# Fitting a helical minibinder to ribosomal protein eL18

How does a binder grip a surface where oily side chains, exposed backbone and charges lie side by side? It has to cover the nonpolar parts without stranding polar groups that would otherwise be bonded to water. That was the problem posed by this site on the large ribosomal subunit protein eL18 from *Thermoplasma acidophilum*.

Target sequence: MDVSNKVSRALTQEIETLANISRESGSKLWRDIAERLASRRRGYASVNLSKIDKYAKDGDIIVVPGYVLGVGKISKKVTVGAYKFSKTAMEKLSNSGCAFMNISEIAKDNPKGTNVKIMR

Starting minibinder, 91 residues: SFFEANAPWFATLPDLLNKADESALKMMKRELIGQKMYFQFLIDHLNEFIAAGSSEEKIQKAKKRVIEHGIVVKIVKIYLPKLEKKYLAKQ

Predicted structure:
């Protein structure tokens, strides 16, 4: 099996899951996220923990349509969904007790996308 | 130590259990997802080092991280059903 096909299938499955949730729930949010992830990766967001810490409030659900990077600190208790997390971001989020996951995991728990903050 | 690096959030597990409201239950479920994702990343990273023939020092360091984070996942898995039971008893 081609290694590039494995990465593409994981991304394709994420996109399809978001599109399915959008269709079933009527939510435009998850469709818009799915379309963004289906586009060129050069258009993906890249957000450092410092930006999340600066703008988020405790209890916020943050979705980054792209990458979460590990520069800065995170002191807020938030839930973060993204396409990918850097090793440093995962380590810092884990040590702070934040929740972090694939975007589809957030969408499964919140199909309407209510009170989700998109960060770019 | 590992527990010192995780001490602030580790201390919150009893507080979440004491609150046992809907937000506490949701937060602990979400926390488990993230801790499992990081645990799987550490396992994959260790396997990559082994396959690449990395130094024994790198491999042992990666193994230590896997073991440590396996404990984190186990602790959350112990707390979650207790929190859920307490939450349901309050409804």
């Amino acid at each position: 099996m081609d290694v590039s096909n494995k990465v593409s299938r994981a991304l394709t499955q994420e996109i399809e899951t978001l599109a399915n949730i959008s269709r079933e729930s009527g939510s435009k949010l998850w469709r818009d996220i799915a379309e963004r992830l289906a586009s060129r990766r050069r258009g993906y967001a890249s957000v450092n923990l410092s930006k999340i810490d600066k703008y988020a409030k405790d209890g916020d659900i943050i979705v980054v349509p792209g990458y979460v990077l590990g520069v800065g600190k995170i002191s807020k208790k938030v839930t973060v969904g993204a396409y990918k997390f850097s090793k440093t971001a995962m380590e810092k989020l884990s040590n702070s007790g934040c929740a972090f996951m694939n975007i589809s995991e957030i969408a499964k728990d919140n199909p309407k996308g209510t009170n989700v903050k998109i960060m770019r | 130590s590992f527990f010192e690096a995780n001490a602030p959030w580790f201390a919150t597990l009893p507080d979440l259990l004491n609150k046992a409201d809907e937000s506490a239950l949701k937060m602990m479920k979400r926390e488990l997802i993230g801790q499992k994702m990081y645990f799987q990343f550490l396992i994959d990273h260790l396997n990559e080092f082994i396959a690449a023939g990395s130094s024994e020092e790198k491999i042992q360091k990666a193994k230590k991280r896997v073991i440590e984070h396996g404990i984190v996942v186990k602790i959350v898995k112990i707390y979650l059903p207790k929190l859920e039971k307490k939450y349901l008893a309050k409804q």

All structures and binding effects here were predicted by a model, and experiments might show something different. Each variant was compared with the parent sequence, meaning the best design up to that point.

## 1. M27I

Binder Met27, on helix 2, only grazed target Val78, Thr79, Gly97 and Ala99. With isoleucine, binding was expected to be about the same, and the parent sequence was kept. Ile27 made no lasting contact, suggesting that the methionine contributed little at this stage.

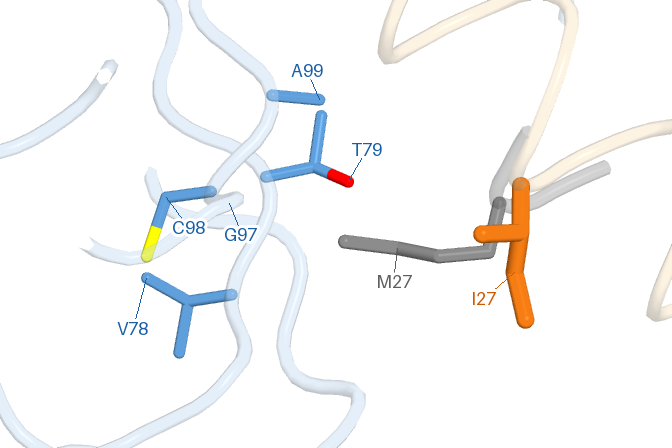
M27I near target Val78, Thr79 and Ala99, with the old side chain gray, the new one orange and target residues blue. Throughout, dashed lines are the polar contacts of just the one model drawn; the description keeps to bonds found in a majority of the models.

## 2. M37F/F41M/H45E

Along helix 2, Met37 lay against target Phe85, Met90, Phe100 and Met101, Phe41 covered target Lys87 and Met90, and His45 brushed that lysine. This variant was expected to be a far weaker binder. It had no reliable bound structure, and the three changes could not be judged separately.

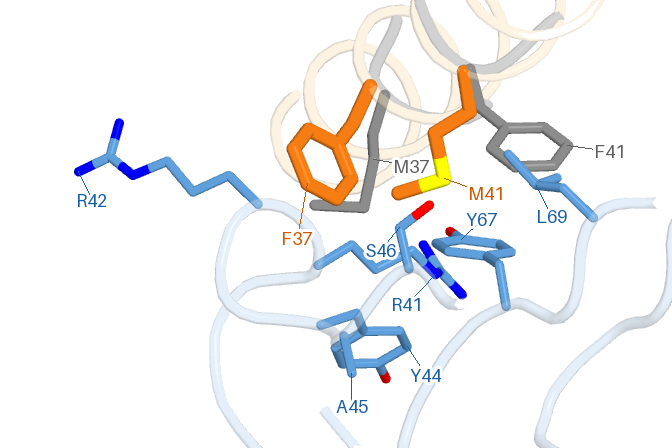
M37F and F41M near target Arg41, Tyr44 and Tyr67, with the old binder overlaid on the new pose.

## 3. M37H

Binder Met37 was changed alone, amid target Phe85, Met90, Phe100 and Met101. The prediction was a far weaker binder, with no dependable placement on the target. This hydrophobic patch probably suits a flexible, nonpolar chain better than a rigid, polar ring.

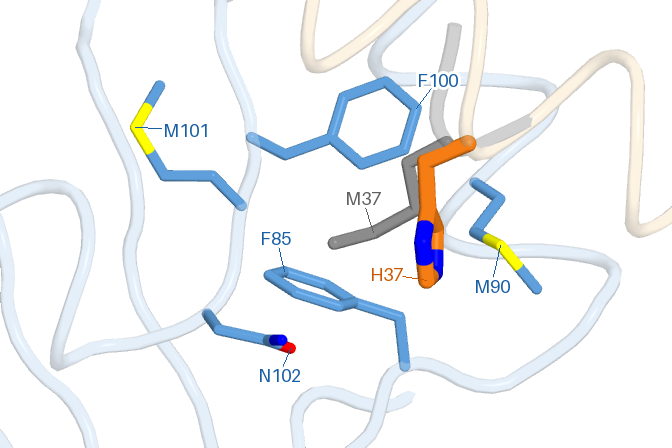
M37H among target Phe85, Met90, Phe100 and Met101.

## 4. R30L

Arg30, on helix 2, rested on target Thr79 and Met101 and formed a salt bridge with target Asp109. Leucine was expected to give a slightly weaker binder. It kept only the Met101 contact, while binder Lys26 took over the salt bridge, which may have softened the loss.

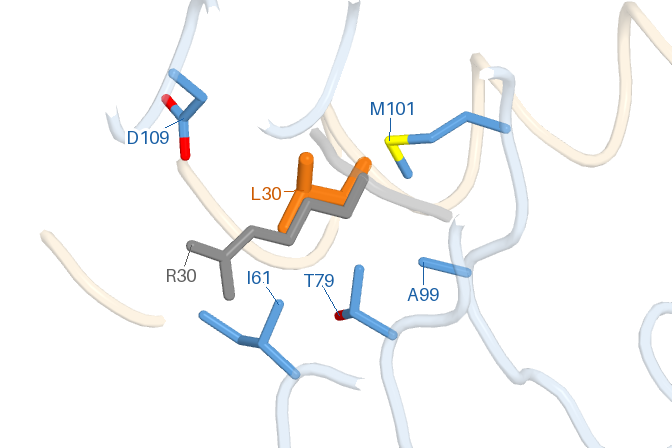
R30L beside target Thr79, Met101 and Asp109.

## 5. I33K

Binder Ile33, also on helix 2, leaned on target Met101. The lysine variant was expected to be a much weaker binder. No trustworthy complex emerged, perhaps because a charge is costly to bury beside the hydrophobic patch.

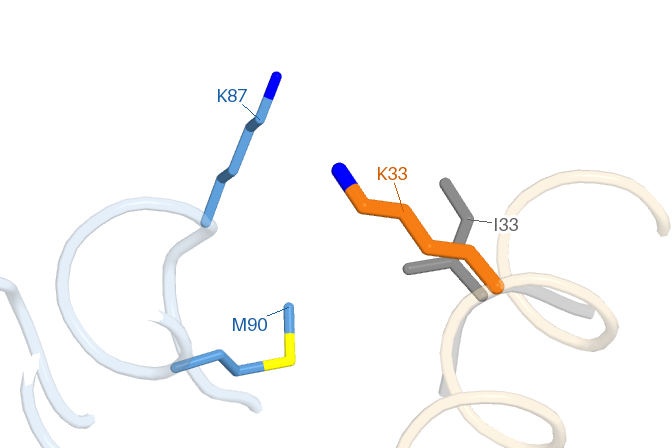
I33K near target Lys87 and Met90, with the old binder superimposed on the new pose.

## 6. W9L

On helix 1, Trp9 hydrogen-bonded to the backbone of target Ser94 and lay across target Asn95, Ser96 and Gly97. This variant was expected to be a far stronger binder and became the parent sequence.

Leu9 touched Gly97 and made a backbone-to-backbone hydrogen bond with Asn95. Binder Pro8 also settled on target Ser96, and binder Met27 on target Ala99. The smaller side chain probably let helix 1 fit more snugly against the end of the target helix.

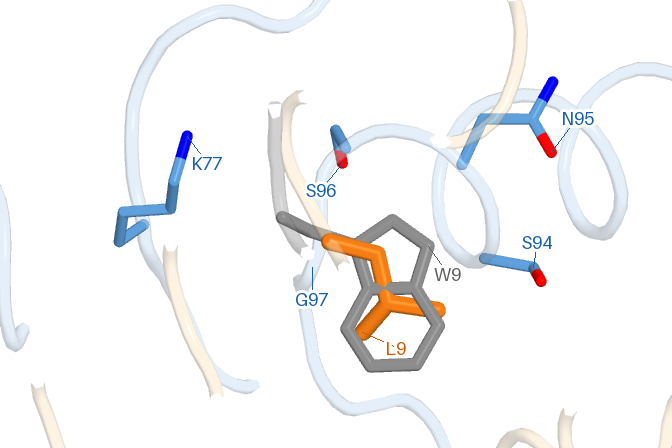
W9L beside target Ser94, Asn95, Ser96 and Gly97.

## 7. T12D/R30W/R65N

Binder Thr12 skimmed target Lys77, Ser96 and Gly97, while binder Arg30 and Arg65 formed salt bridges with target Asp109 and Glu91, respectively. Together, the changes were expected to make a far weaker binder.

Asp12 paired with Lys77 and Trp30 spread over target Ile61, Thr79 and Met101, hydrogen-bonding to Asp109. However, Asn65 found no stable partner, and binder Leu9 lost its backbone hydrogen bond. The losses apparently outweighed the gains, though no single change could be blamed.

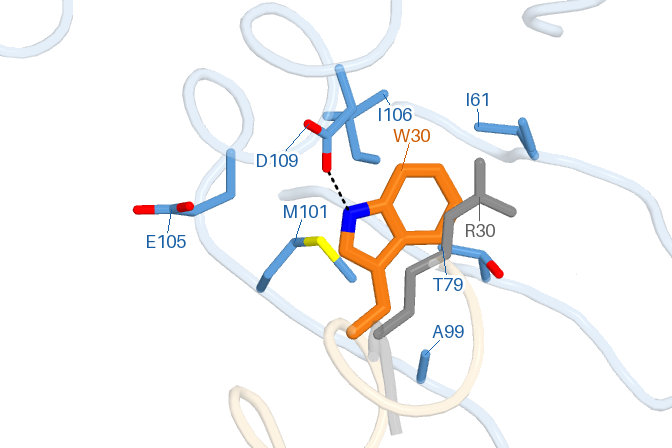
R30W among target Ile61, Thr79, Met101 and Asp109.

## 8. N6K/F41Y/A89K

Binder Asn6 lightly touched target Asn95, binder Phe41 sat on target Lys87 and Met90, and binder Ala89 lay outside the interface. A weaker binder was predicted. Lys6 hydrogen-bonded to Asn95, Tyr41 kept the old ring's partners and Lys89 stayed free, so the contacts did not explain the decline.

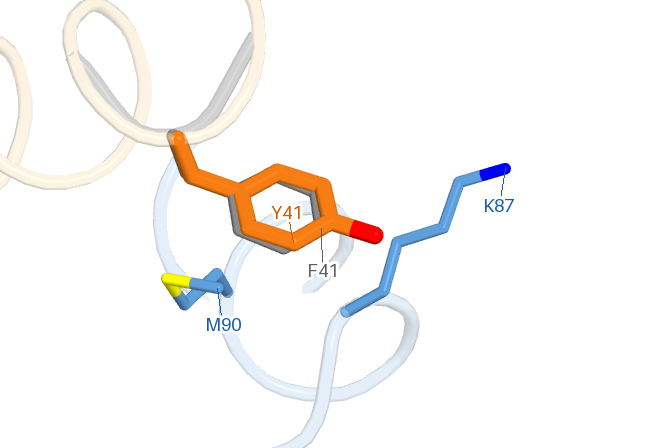
F41Y against target Lys87 and Met90.

## 9. H45E

His45, on helix 2, made only glancing contact with target Lys87. Glutamate was expected to yield a slightly stronger binder and was carried forward. Glu45 lay against the lysine and formed a salt bridge, the likely source of the gain. This suggested that variant 2 had suffered from its other changes.

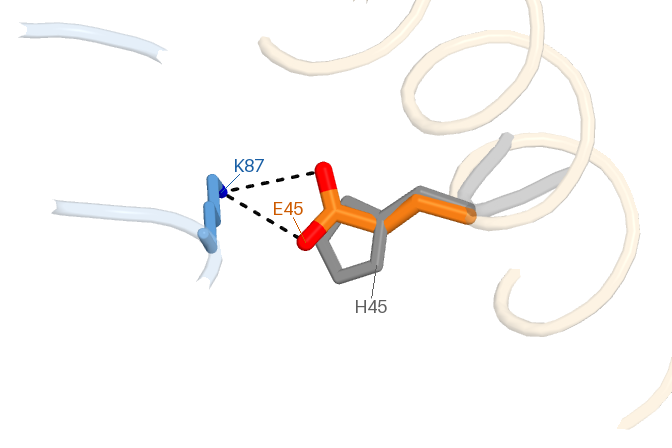
H45E beside target Lys87.

## 10. Y38M

Tyr38, on helix 2, covered target Met90, Glu91 and Phe100. With methionine, the design was expected to be a far weaker binder. Met38 missed Phe100, and binder Leu9 lost its hold on target Asn95 and Gly97. A broad ring may be needed to seat the binder across this surface.

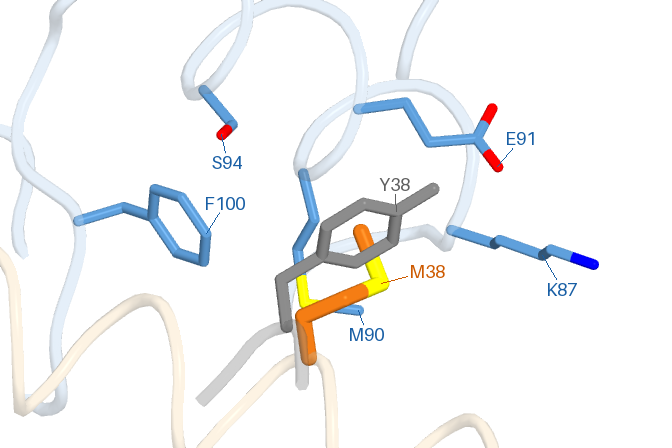
Y38M near target Met90, Glu91 and Phe100.

## 11. L9Y

Binder Leu9 touched target Gly97 and bonded to the backbone of target Asn95. Tyrosine was expected to make a weaker binder. It preserved both interactions and added packing against Asn95, but binder Pro8, Met27 and Arg30 lost contact with target Ser96, Ala99 and Thr79, respectively. As with tryptophan, aromatic bulk seemed to disturb the surrounding fit.

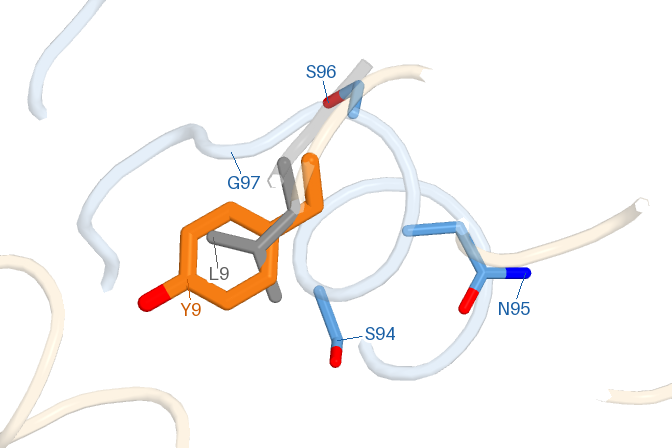
L9Y beside target Asn95, Ser96 and Gly97.

## 12. Y38W

Binder Tyr38, resting on target Met90, Glu91 and Phe100, was exchanged for a larger ring. Predicted binding was essentially unchanged, so tyrosine stayed. Trp38 reached target Lys87 and Ser94 but left Phe100, which also lost its backbone hydrogen bond to binder Gly34. The new packing may have offset such losses.

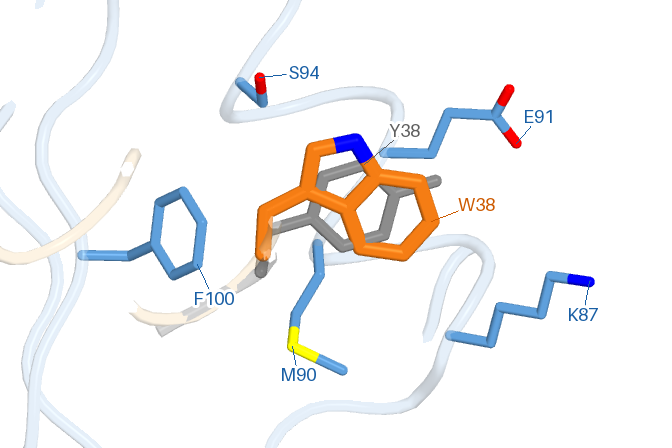
Y38W among target Lys87, Met90, Glu91 and Ser94.

## 13. Y38F

This change removed the hydroxyl from binder Tyr38, over target Met90, Glu91 and Phe100. The variant was expected to be a comparable binder and was not adopted. Phe38 kept the same partners, implying that the aromatic ring mattered more than its hydroxyl.

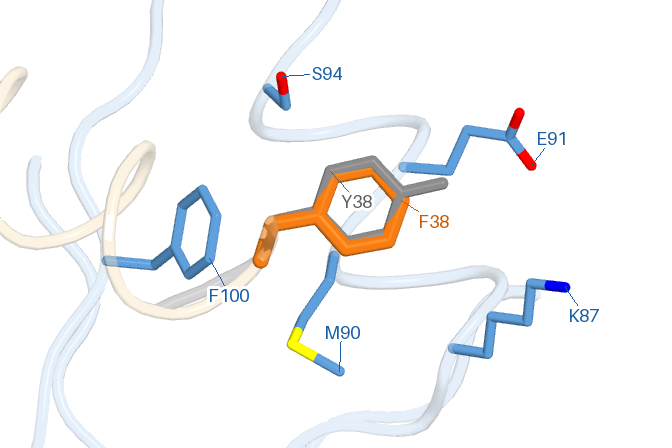
Y38F against target Met90, Glu91 and Phe100.

## 14. R65Q

In the parent sequence, Arg65 on helix 3 now sat near target Lys87, another positive charge. Glutamine was expected to give a slightly stronger binder and was retained. Gln65 hydrogen-bonded to the lysine, and its neutral amide probably relieved the repulsion.

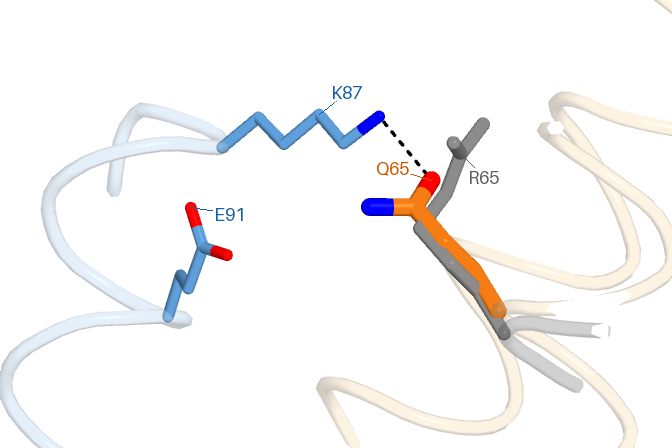
R65Q near target Lys87 and Glu91.

## 15. N6S/P8Y/M27N

Binder Asn6 grazed target Asn95, binder Pro8 sat on target Ser96, and binder Met27 lay against target Cys98 and Ala99. The combination was expected to be a far weaker binder.

Tyr8 touched target Gly97, but Ser6 and Asn27 had no lasting partners, and binder Leu9 lost its contacts. A shift of helix 1, the loss of methionine packing, or both could have been responsible.

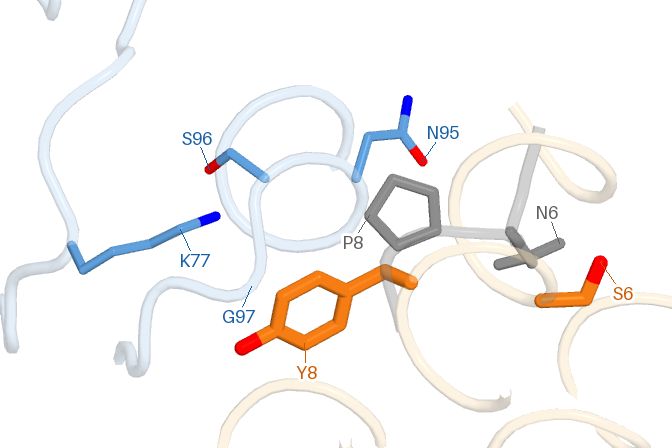
P8Y and N6S near target Asn95, Ser96 and Gly97, with the old binder overlaid on the new pose.

## 16. Q65D

Binder Gln65 shared a hydrogen bond with target Lys87. Aspartate was expected to bind about equally well, and glutamine remained. Asp65 made no persistent contact, which suggested that removing arginine's positive charge had mattered more than adding the hydrogen bond.

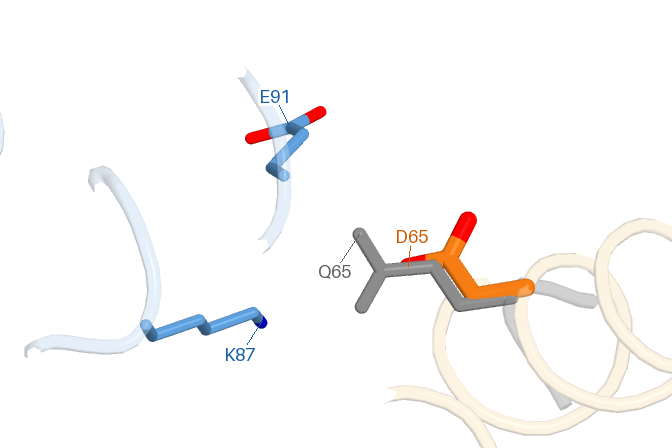
Q65D near target Lys87 and Glu91.

## 17. T12V/E31I/H69Q

Binder Thr12 brushed target Lys77, Ser96 and Gly97, binder Glu31 rested on Gly97, and binder His69 just reached target Ser94. This variant was expected to be a slightly stronger binder and became the parent sequence.

Val12 packed against Lys77 and Ile31 against target Ala99, while Gln69 remained marginal. Added nonpolar packing plausibly helped, although none of the changes was tested alone.

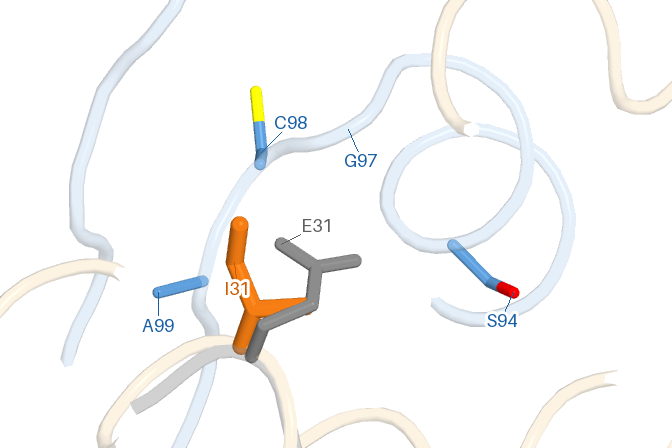
E31I beside target Gly97, Cys98 and Ala99.

## 18. K26I/N47E/P81K

Binder Lys26 barely reached target Asp109, and binder Asn47 and Pro81 had no stable target partners. Expected binding stayed level, so the parent sequence stood. None of the new residues engaged the target steadily, consistent with peripheral roles. Binder Arg30 lost its salt bridge without an evident net cost.

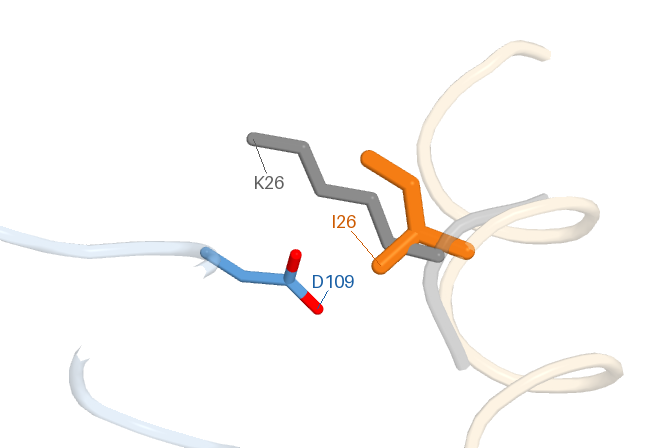
K26I near target Asp109.

## What this target wants from a binder

The best design was variant 17, carrying W9L/T12V/E31I/H45E/R65Q/H69Q. It was expected to be a far stronger binder than the start, and its interface was modelled with confidence.

Final sequence: SFFEANAPLFAVLPDLLNKADESALKMMKRILIGQKMYFQFLIDELNEFIAAGSSEEKIQKAKKQVIEQGIVVKIVKIYLPKLEKKYLAKQ

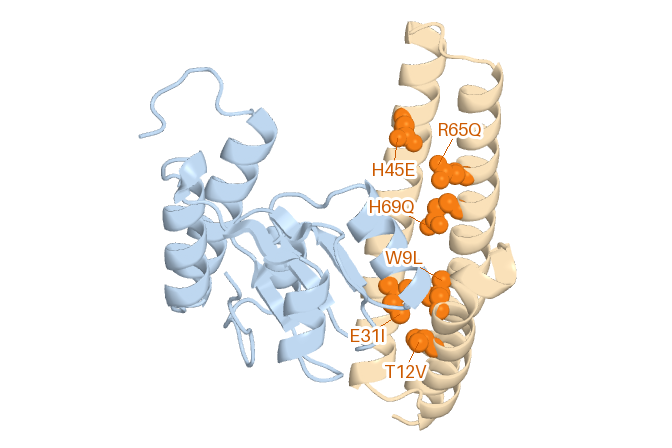
The final complex, with the target pale blue, the binder pale orange and side chains that differ from the start as orange spheres.

The predictions favored a nonpolar face on helix 2 covering target Phe85, Met90, Phe100 and Met101. That face comprised binder Ile33, flexible Met37, Phe41 and an aromatic ring at position 38. Alongside it, binder Gly34 and Gln35, neither of which was varied, hydrogen-bonded to target Phe100 and Ser94.

On helix 1, leucine was preferred to a large aromatic at position 9, with nonpolar binder residues 8, 12, 27 and 31 adding nearby packing. At the rim, smaller preferences favored binder Arg30 near target Asp109, and binder Glu45 plus a neutral or acidic residue 65 near target Lys87.

Above all, the predictions argued against putting polar or charged side chains at binder positions 33 and 37, removing the ring at 38, or crowding position 9.